Nanobody swaps against an Ixodes 8.9 kDa secreted protein

The target is a putative 8.9 kDa secreted protein from Ixodes ticks, and the chain used here may be just one domain of it. The site is a patch of strands flanked by a loop and a short helix.

Target sequence: MPSPVGVLYAAAVVVAFCHISDGSISRVAVPVKNGKCAYDGHLLSHNYALDRQSPCEKVICDTKQRVVYIGLCSPVANPENCEIRTREERYPYCCPQPYCGKP

Starting nanobody: QVQLVESGGGLVQPGGSLRLSCVASGFTVILYPMNWFRQAPGKEREFVAGVGKISGSTYYADSVKGRFTVSRDDAKNTVYLQMNSLKPEDTGVYYCKRTTNDPADDLWGQGTQVTVSS

This is the structural model for those sequences.
């Protein structure tokens, strides 16, 4: 059943996203290949922290528990109803931020 | 804004205690190694204590072991430095630092003055 490979990946992604809903930090089970976490096309050494832009997230490898910790963007306070902007930078600078700048 | 703000410094007698706070904004402290440094007048900044990302392992300079305790309150996004048995040699400006894999992205607070004197 070769088509289940694509379905399995989609199902795994959906399950991982459900677990991510537990706040700003999530744990995602990953394979460990040659002593490195294999996550979304990256090979990460133990305790290495990868700052990504797309998606905007921080990924921290734990080869002993065979997981990555994923840091998400925090909810942004916007009491002045300023424009929400993102930057083309790596986490956390790509996180949505209020822009209340004066021209 | 990504920033660190230290507080809790002041003037204290030898043998006294202070608790420093480092409040982080714009990022989540558990995701980064967080360190305390200090700088006496005319000297270079020196490492004091730190807490590792995620698990929160702590580490200390030899000069402060047993007297200082670093901790992290994840709900308040804050790092603390409890300083006990203070000595005049502990006098200086104390800085909180967020460390990353890229030194250009290391982040420092503005510092808080600690003065240990009679």
């Amino acid at each position: 059943m070769p088509s289940p490979v694509g379905v399995l990946y989609a199902a795994a992604v959906v399950v991982a996203f459900c677990h991510i809903s537990d706040g700003s930090i999530s744990r995602v089970a990953v394979p460990v290949k040659n002593g490195k976490c294999a996550y979304d096309g990256h090979l990460l050494s133990h305790n290495y922290a990868l700052d990504r832009q797309s998606p905007c997230e921080k990924v921290i490898c734990d080869t002993k528990q065979r997981v990555v910790y994923i840091g998400l963007c925090s909810p942004v306070a916007n009491p002045e109803n300023c424009e929400i902007r993102t930057r083309e930078e790596r986490y956390p600078y790509c996180c949505p931020q209020p822009y209340c700048g004066k021209p | 804004q990504v920033q660190l703000v230290e507080s809790g410094g002041g003037l204290v007698q030898p043998g006294g205690s202070l608790r420093l706070s480092c409040v982080a904004s714009g990022f989540t402290v558990i995701l980064y190694p967080m360190n305390w440094f200090r700088q006496a007048p005319g000297k270079e900044r020196e490492f004091v204590a730190g807490v590792g990302k995620i698990s929160g392992s702590t580490y200390y300079a030899d000069s402060v072991k047993g007297r200082f305790t670093v901790s992290r309150d994840d709900a308040k996004n804050t790092v603390y430095l409890q300083m006990n048995s203070l000595k005049p040699e502990d006098t200086g400006v104390y800085y909180c630092k967020r460390t990353t894999n890229d030194p250009a992205d290391d982040l420092w607070g503005q510092g808080t003055q600690v003065t240990v004197s009679s």

All structures and effects on binding here come from computer prediction, with nothing tested at the bench. Numbering runs sequentially along each chain, without an antibody scheme.

At the start, the binder's CDR1 and CDR2 lie against the target's strands around Ile25, Lys58, Ile60 and Tyr69. CDR3 makes polar contacts with target Ala49, Arg90 and Tyr93, and the binder's framework Val2 also touches Tyr93. Each design is built on the best so far, the incumbent, and compared with it. Swapped residues are always the binder's.

Design 1. The Arg98 to Leu variant is a drop, predicted to bind the target worse. In the incumbent, this CDR3 arginine hydrogen bonds to Tyr93 on the target's helix. Leucine is shorter and has no polar group to make that bond, a plausible reason why the variant finds no reliable placement.

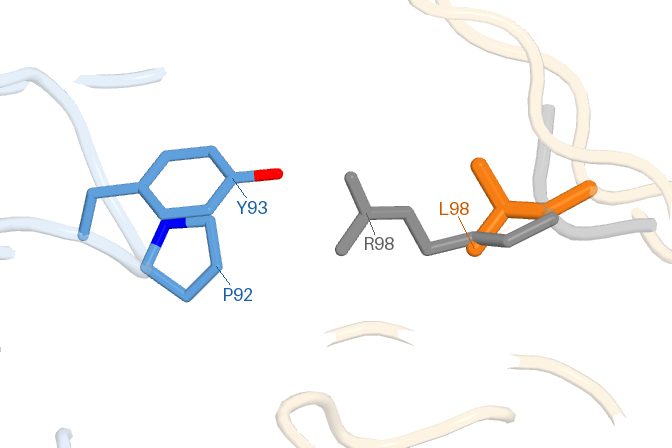
Arg98 to Leu near target Pro92 and Tyr93, with the old side chain gray, the new one orange and target residues blue. Each close-up shows one of several predicted models, with close polar atoms joined by dashes; only those that persist from model to model count as bonds in the text.

Design 2. A quick pass on Leu31 to Ile suggests that it hurts binding. Leu31, in CDR1, nestles among target Ile25, Lys58, Ile60, Gly71 and Tyr91. Isoleucine is just as greasy but branches closer to the backbone, and with it the docking becomes uncertain. I infer that shape matters here as well as hydrophobicity.

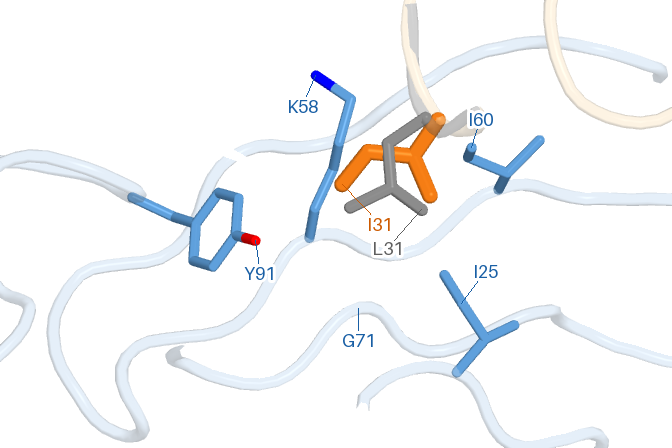
Leu31 to Ile, laid onto the earlier pose, among target Ile25, Lys58, Ile60, Gly71 and Tyr91.

Design 3. Where Phe27 to Tyr and Leu31 to Ile are made together, predicted affinity slips. Phe27 in CDR1 rests against target Pro92, and tyrosine adds a hydroxyl to that ring. No dependable pose emerges. Since Ile31 already loses on its own, this says little about the tyrosine.

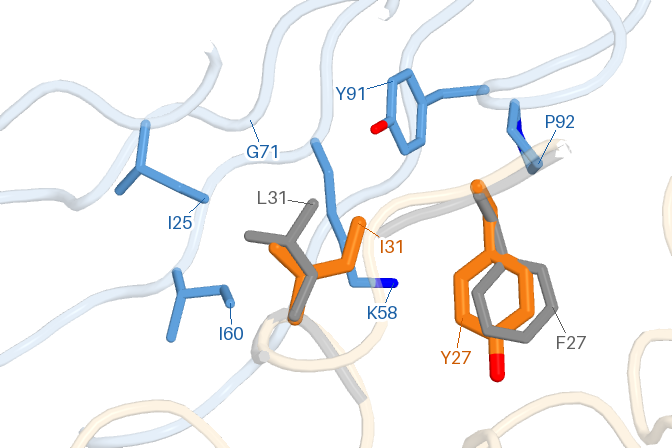
Leu31 to Ile and Phe27 to Tyr, laid onto the earlier pose, with target Ile25, Ile60, Tyr91 and Pro92.

Design 4. The model suggests that Ile54 to Pro with Asp102 to Leu leaves affinity lower than before. Ile54 in CDR2 covers target Ile60 and Tyr69, while Asp102 in CDR3 forms a salt bridge with target Arg90. Proline constrains the backbone and leucine cannot pair with a charge, so either could explain why the complex is poorly defined.

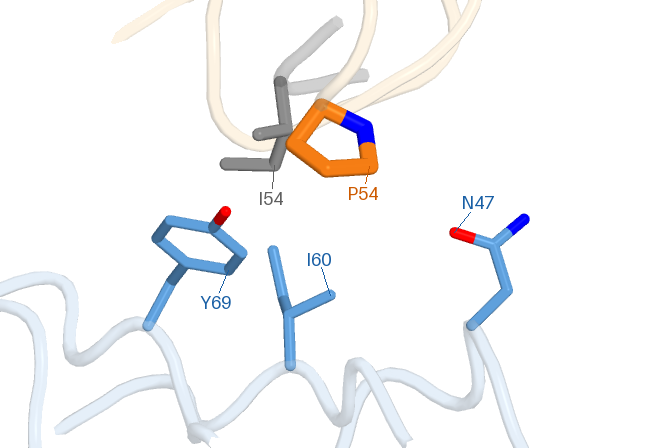
Ile54 to Pro, laid onto the earlier pose, beside target Asn47, Ile60 and Tyr69.

Design 5. The variant with Ile30 to Asp and Arg98 to Gly is expected to bind worse and is dropped. The first swap puts a charge where CDR1 leans on the target's hydrophobic Ile25. The second removes the side chain that bonds to target Tyr93. The model cannot place the binder convincingly, and the blame cannot be divided.

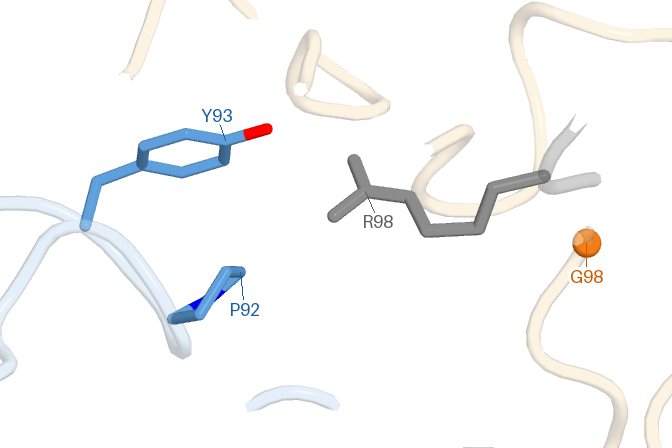
Arg98 to Gly next to target Pro92 and Tyr93.

Design 6. Phe27 to Asn seems, computationally, to hurt binding. Aromatic rings stack well on proline, and a small polar amide is a poor substitute for the ring lying on target Pro92. That may be why the pose becomes unreliable, though Phe27 could also be supporting the shape of CDR1.

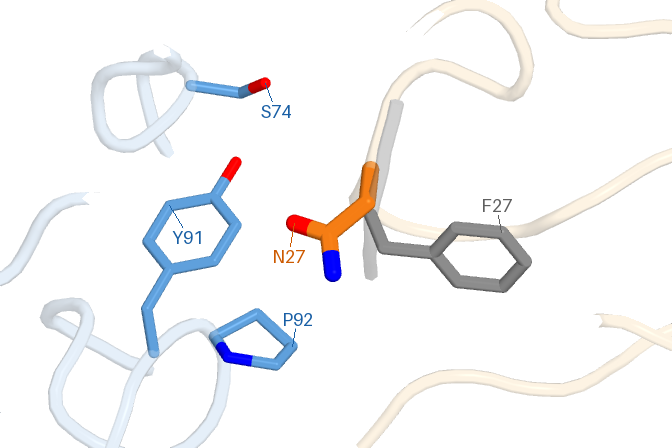
Phe27 to Asn, laid onto the earlier pose, near target Ser74, Tyr91 and Pro92.

Design 7. With Ile30 to Thr and Arg98 to Ile, modelled affinity falls. Threonine offers target Ile25 less hydrophobic surface, and isoleucine cannot hydrogen bond to target Tyr93. There is no trustworthy pose to inspect. The result fits a need for Arg98, although the swap at position 30 may contribute.

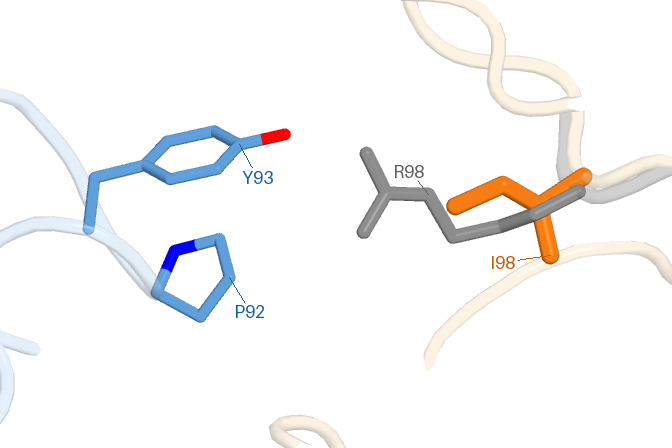
Arg98 to Ile, laid onto the earlier pose, by target Pro92 and Tyr93.

Design 8. The model puts affinity lower after Leu31 to Gly. Glycine removes the whole side chain from the patch around target Ile25 and Ile60 and makes the loop more flexible. The binder no longer settles into a clear position. Taken with the isoleucine result, this suggests the patch needs filling with the right shape.

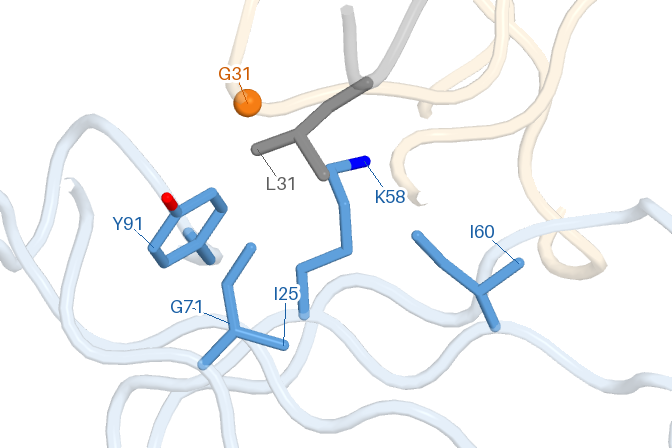
Leu31 to Gly among target Ile25, Lys58, Ile60, Gly71 and Tyr91.

Design 9. The Tyr32 to His variant goes out, with weaker predicted binding. Tyr32 in CDR1 lies against target Lys58, whose long chain and positive tip both suit an electron-rich ring. Histidine is smaller and more polar, so it probably serves less well, but the pose is too uncertain to confirm that.

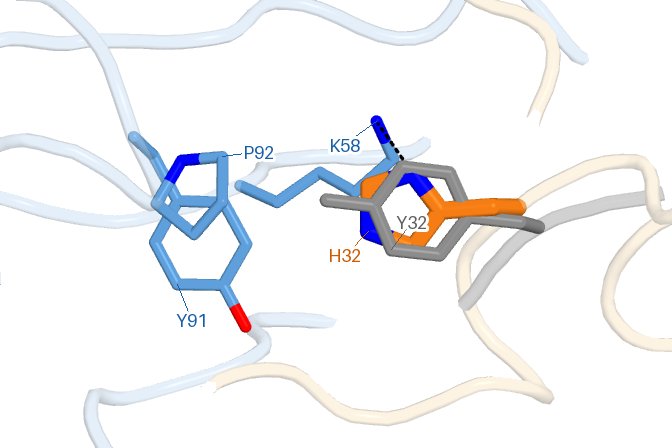
Tyr32 to His near target Lys58, Tyr91 and Pro92.

Design 10. Gly26 to Arg plus Thr100 to Asp seems to help binding in the model, and this becomes the incumbent. Gly26 in CDR1 only grazes target Pro92, whereas arginine reaches out and hydrogen bonds to the backbone of target Pro96. In CDR3, Thr100 has no lasting contact, and Asp100 lands near the target's equally negative Asp51.

Elsewhere, binder Asp102 loses its salt bridge to Arg90, and binder Asp105 loses its bond to Tyr93 but also escapes its own closeness to Asp51. The arginine's bond is an appealing explanation for the gain, but neither swap is tested alone.

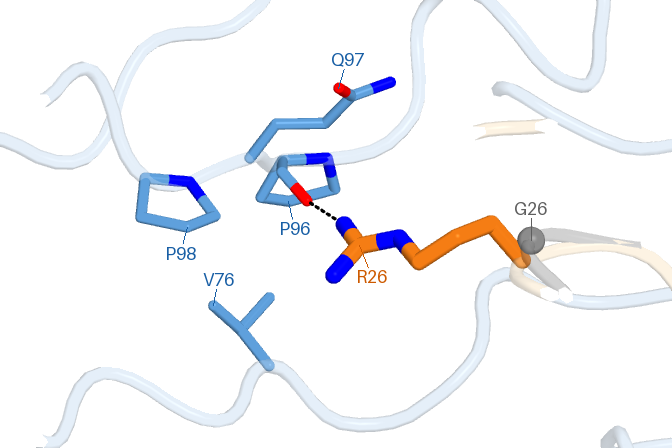
Gly26 to Arg, with the old binder laid onto the new pose, near target Val76, Pro96, Gln97 and Pro98.

Design 11. Where Phe27 to Tyr is combined with Leu31 to Thr, predicted affinity drops steeply. The ring on target Pro92 gains a hydroxyl, and the leucine against target Ile25 and Ile60 becomes smaller, more polar and branched near the backbone. No credible complex results. Earlier losses at position 31 make threonine the likelier suspect, without clearing the tyrosine.

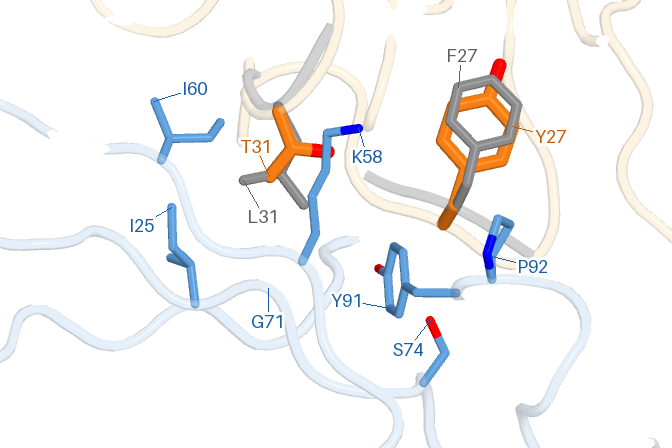
Leu31 to Thr and Phe27 to Tyr, laid onto the earlier pose, with target Ile25, Lys58, Ile60, Tyr91 and Pro92.

Design 12. The model suggests that Asp105 to Tyr leaves affinity higher than before, so it is carried forward. In the incumbent, this CDR3 aspartate hardly reaches target Tyr93. Tyrosine packs against target Glu89, Arg90 and Tyr93 and hydrogen bonds to Glu89, while binder Asp100 picks up a salt bridge with Arg90. A large ring with a polar tip appears to suit this mix of long charged chains and aromatic surface.

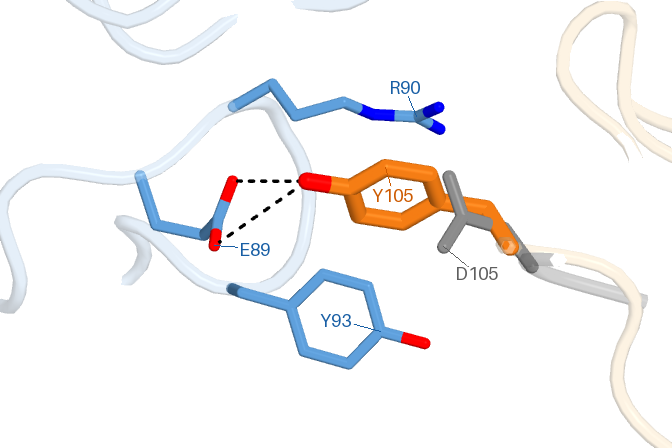
Asp105 to Tyr beside target Glu89, Arg90 and Tyr93.

Design 13. The variant with Thr28 to Val and Arg98 to Pro is a drop, predicted to bind far worse. Thr28 in CDR1 just brushes target Ser24, and valine finds packing on target Ile20 and Gly23. Pro98, however, loses the bond to Tyr93 and makes no stable contact.

The binder shifts. Its Arg26 gains a backbone hydrogen bond to target Asp22, but Val2 leaves Tyr93, Phe27 leaves Pro92 and Leu31 leaves Gly71. Given Design 1, I suspect the proline, though the pairing prevents proof.

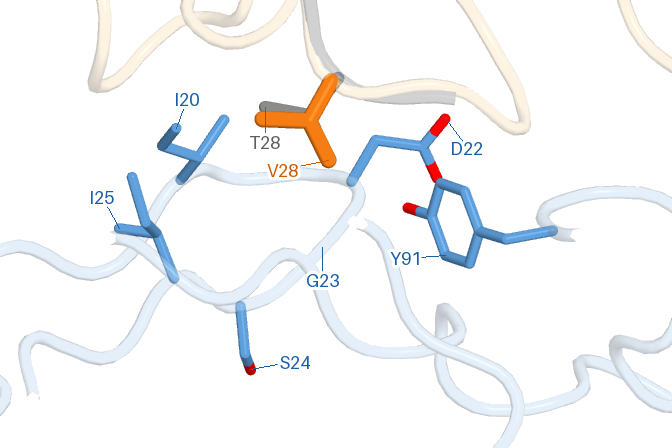
Thr28 to Val with target Ile20, Asp22, Gly23, Ser24, Ile25 and Tyr91.

Design 14. A computed pass on Thr28 to Arg with Pro33 to Glu points to better binding, and both join the incumbent. Arg28 replaces the faint touch on target Ser24 with packing on Ile25, presumably through its long hydrocarbon stem. Position 33 in CDR1 has no persistent target contact before or after. Contacts therefore do not explain any part Glu33 plays, and the credit stays with the pair.

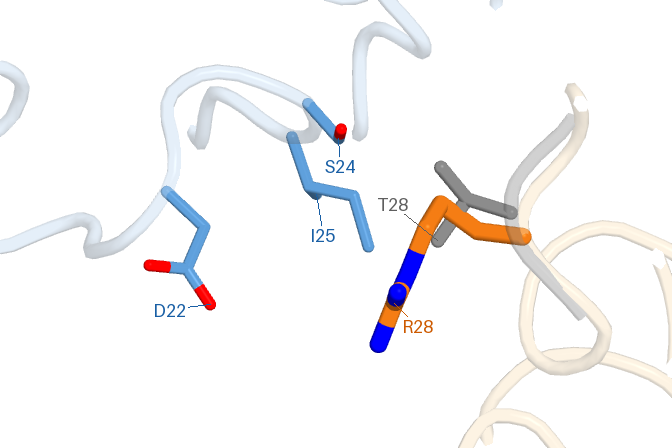
Thr28 to Arg near target Asp22, Ser24 and Ile25.

Design 15. With Arg26 to Gly and Lys53 to Pro, expected affinity slips. In the incumbent, Arg26 now packs against and hydrogen bonds to target Gln97, while glycine merely skims Pro92. Lys53 in CDR2 bonds to the backbone of target Asn47 and lies along Asn47, Ala49 and Ile60, while proline keeps only a trace of contact with Ile60. Both swaps give up reach and a hydrogen bond donor, so either could be responsible.

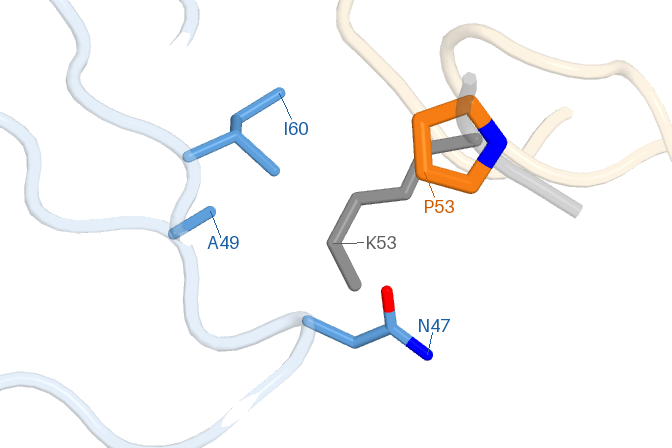
Lys53 to Pro beside target Asn47, Ala49 and Ile60.

Design 16. The model leaves affinity far lower after Tyr32 to Gln with Tyr105 to Glu. Gln32 scarcely meets target Lys58. Glu105 touches and bonds to target Tyr93, but gives up the tyrosine's bond to Glu89 and its packing on Arg90.

The binder's Arg26 and Arg98 also lose their bonds to Gln97 and Tyr93. There are compensations: Arg98 moves clear of the like-charged target Arg90, binder Asp100 and Asp102 pair with Lys58 and Arg90, and binder Asn101 packs on Tyr48. These apparently cannot make up for the lost rings and bonds.

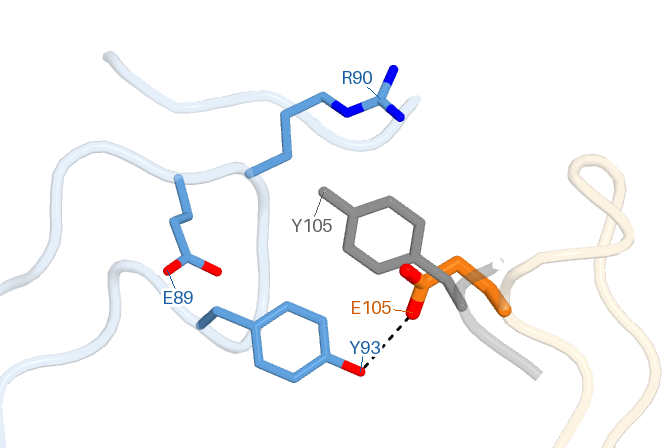
Tyr105 to Glu next to target Glu89, Arg90 and Tyr93.

Design 17. The Tyr105 to Asp variant is discarded, with much weaker predicted binding. Aspartate forms a salt bridge with target Arg90, but sits close to target Asp51 and loses the tyrosine's packing and its bond to Glu89. Binder Asp100 switches from Arg90 to Lys58, Asn101 gains Tyr48, and Arg98 again moves away from Arg90. This lone reversal backs up Design 12: the ring appears to be worth more here than a salt bridge.

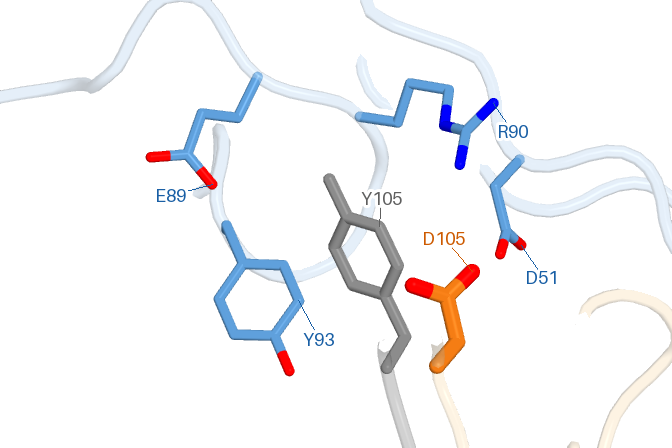
Tyr105 to Asp with target Asp51, Glu89, Arg90 and Tyr93.

The best overall is Design 14, carrying Gly26 to Arg, Thr28 to Arg, Pro33 to Glu, Thr100 to Asp and Asp105 to Tyr. It is predicted to bind far better than the starting nanobody, with a confidently modelled interface.

Final sequence: QVQLVESGGGLVQPGGSLRLSCVASRFRVILYEMNWFRQAPGKEREFVAGVGKISGSTYYADSVKGRFTVSRDDAKNTVYLQMNSLKPEDTGVYYCKRTDNDPAYDLWGQGTQVTVSS

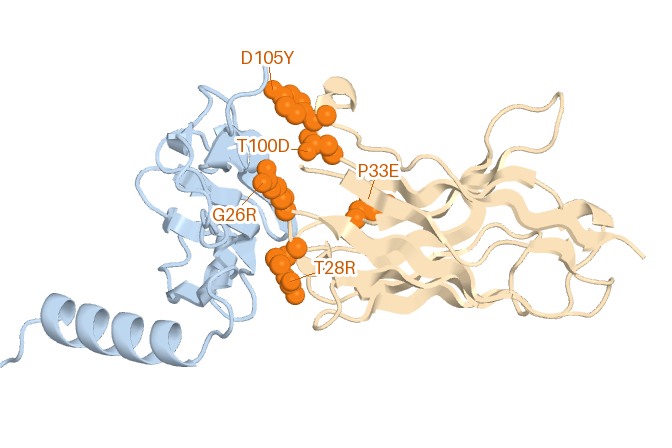
The whole final complex, with the target pale blue, the binder pale orange and side chains that differ from the start as orange spheres.

So what does this target want? On its strands, the predictions favor the binder's Leu31 against Ile25 and Ile60, and Tyr32 against Lys58. Around its helix, they favor Arg98 bonding to Tyr93 and Tyr105 spanning Glu89, Arg90 and Tyr93. Phe27 also looks worth keeping, although its Pro92 contact is not a feature of the final model. Each of these positions is supported by a single swap.

Support is less direct for long side chains at binder positions 26, 28 and 53, hydrophobic Ile54, and acidic Asp100 and Glu33, all changed only in pairs. Binder Val2 on Tyr93 and Asn101 bonding to the Ala49 backbone complete the interface but are never varied.

The predictions argue against shrinking or reshaping Leu31, replacing the contact rings with smaller polar groups, putting a nonpolar residue at 98, or placing an acid at 105. Charge pairing alone is a poor guide: the best design tolerates its Asp100 near target Asp51 and its Arg98 near target Arg90, while variants that gain salt bridges at the cost of aromatic packing are predicted to bind much worse.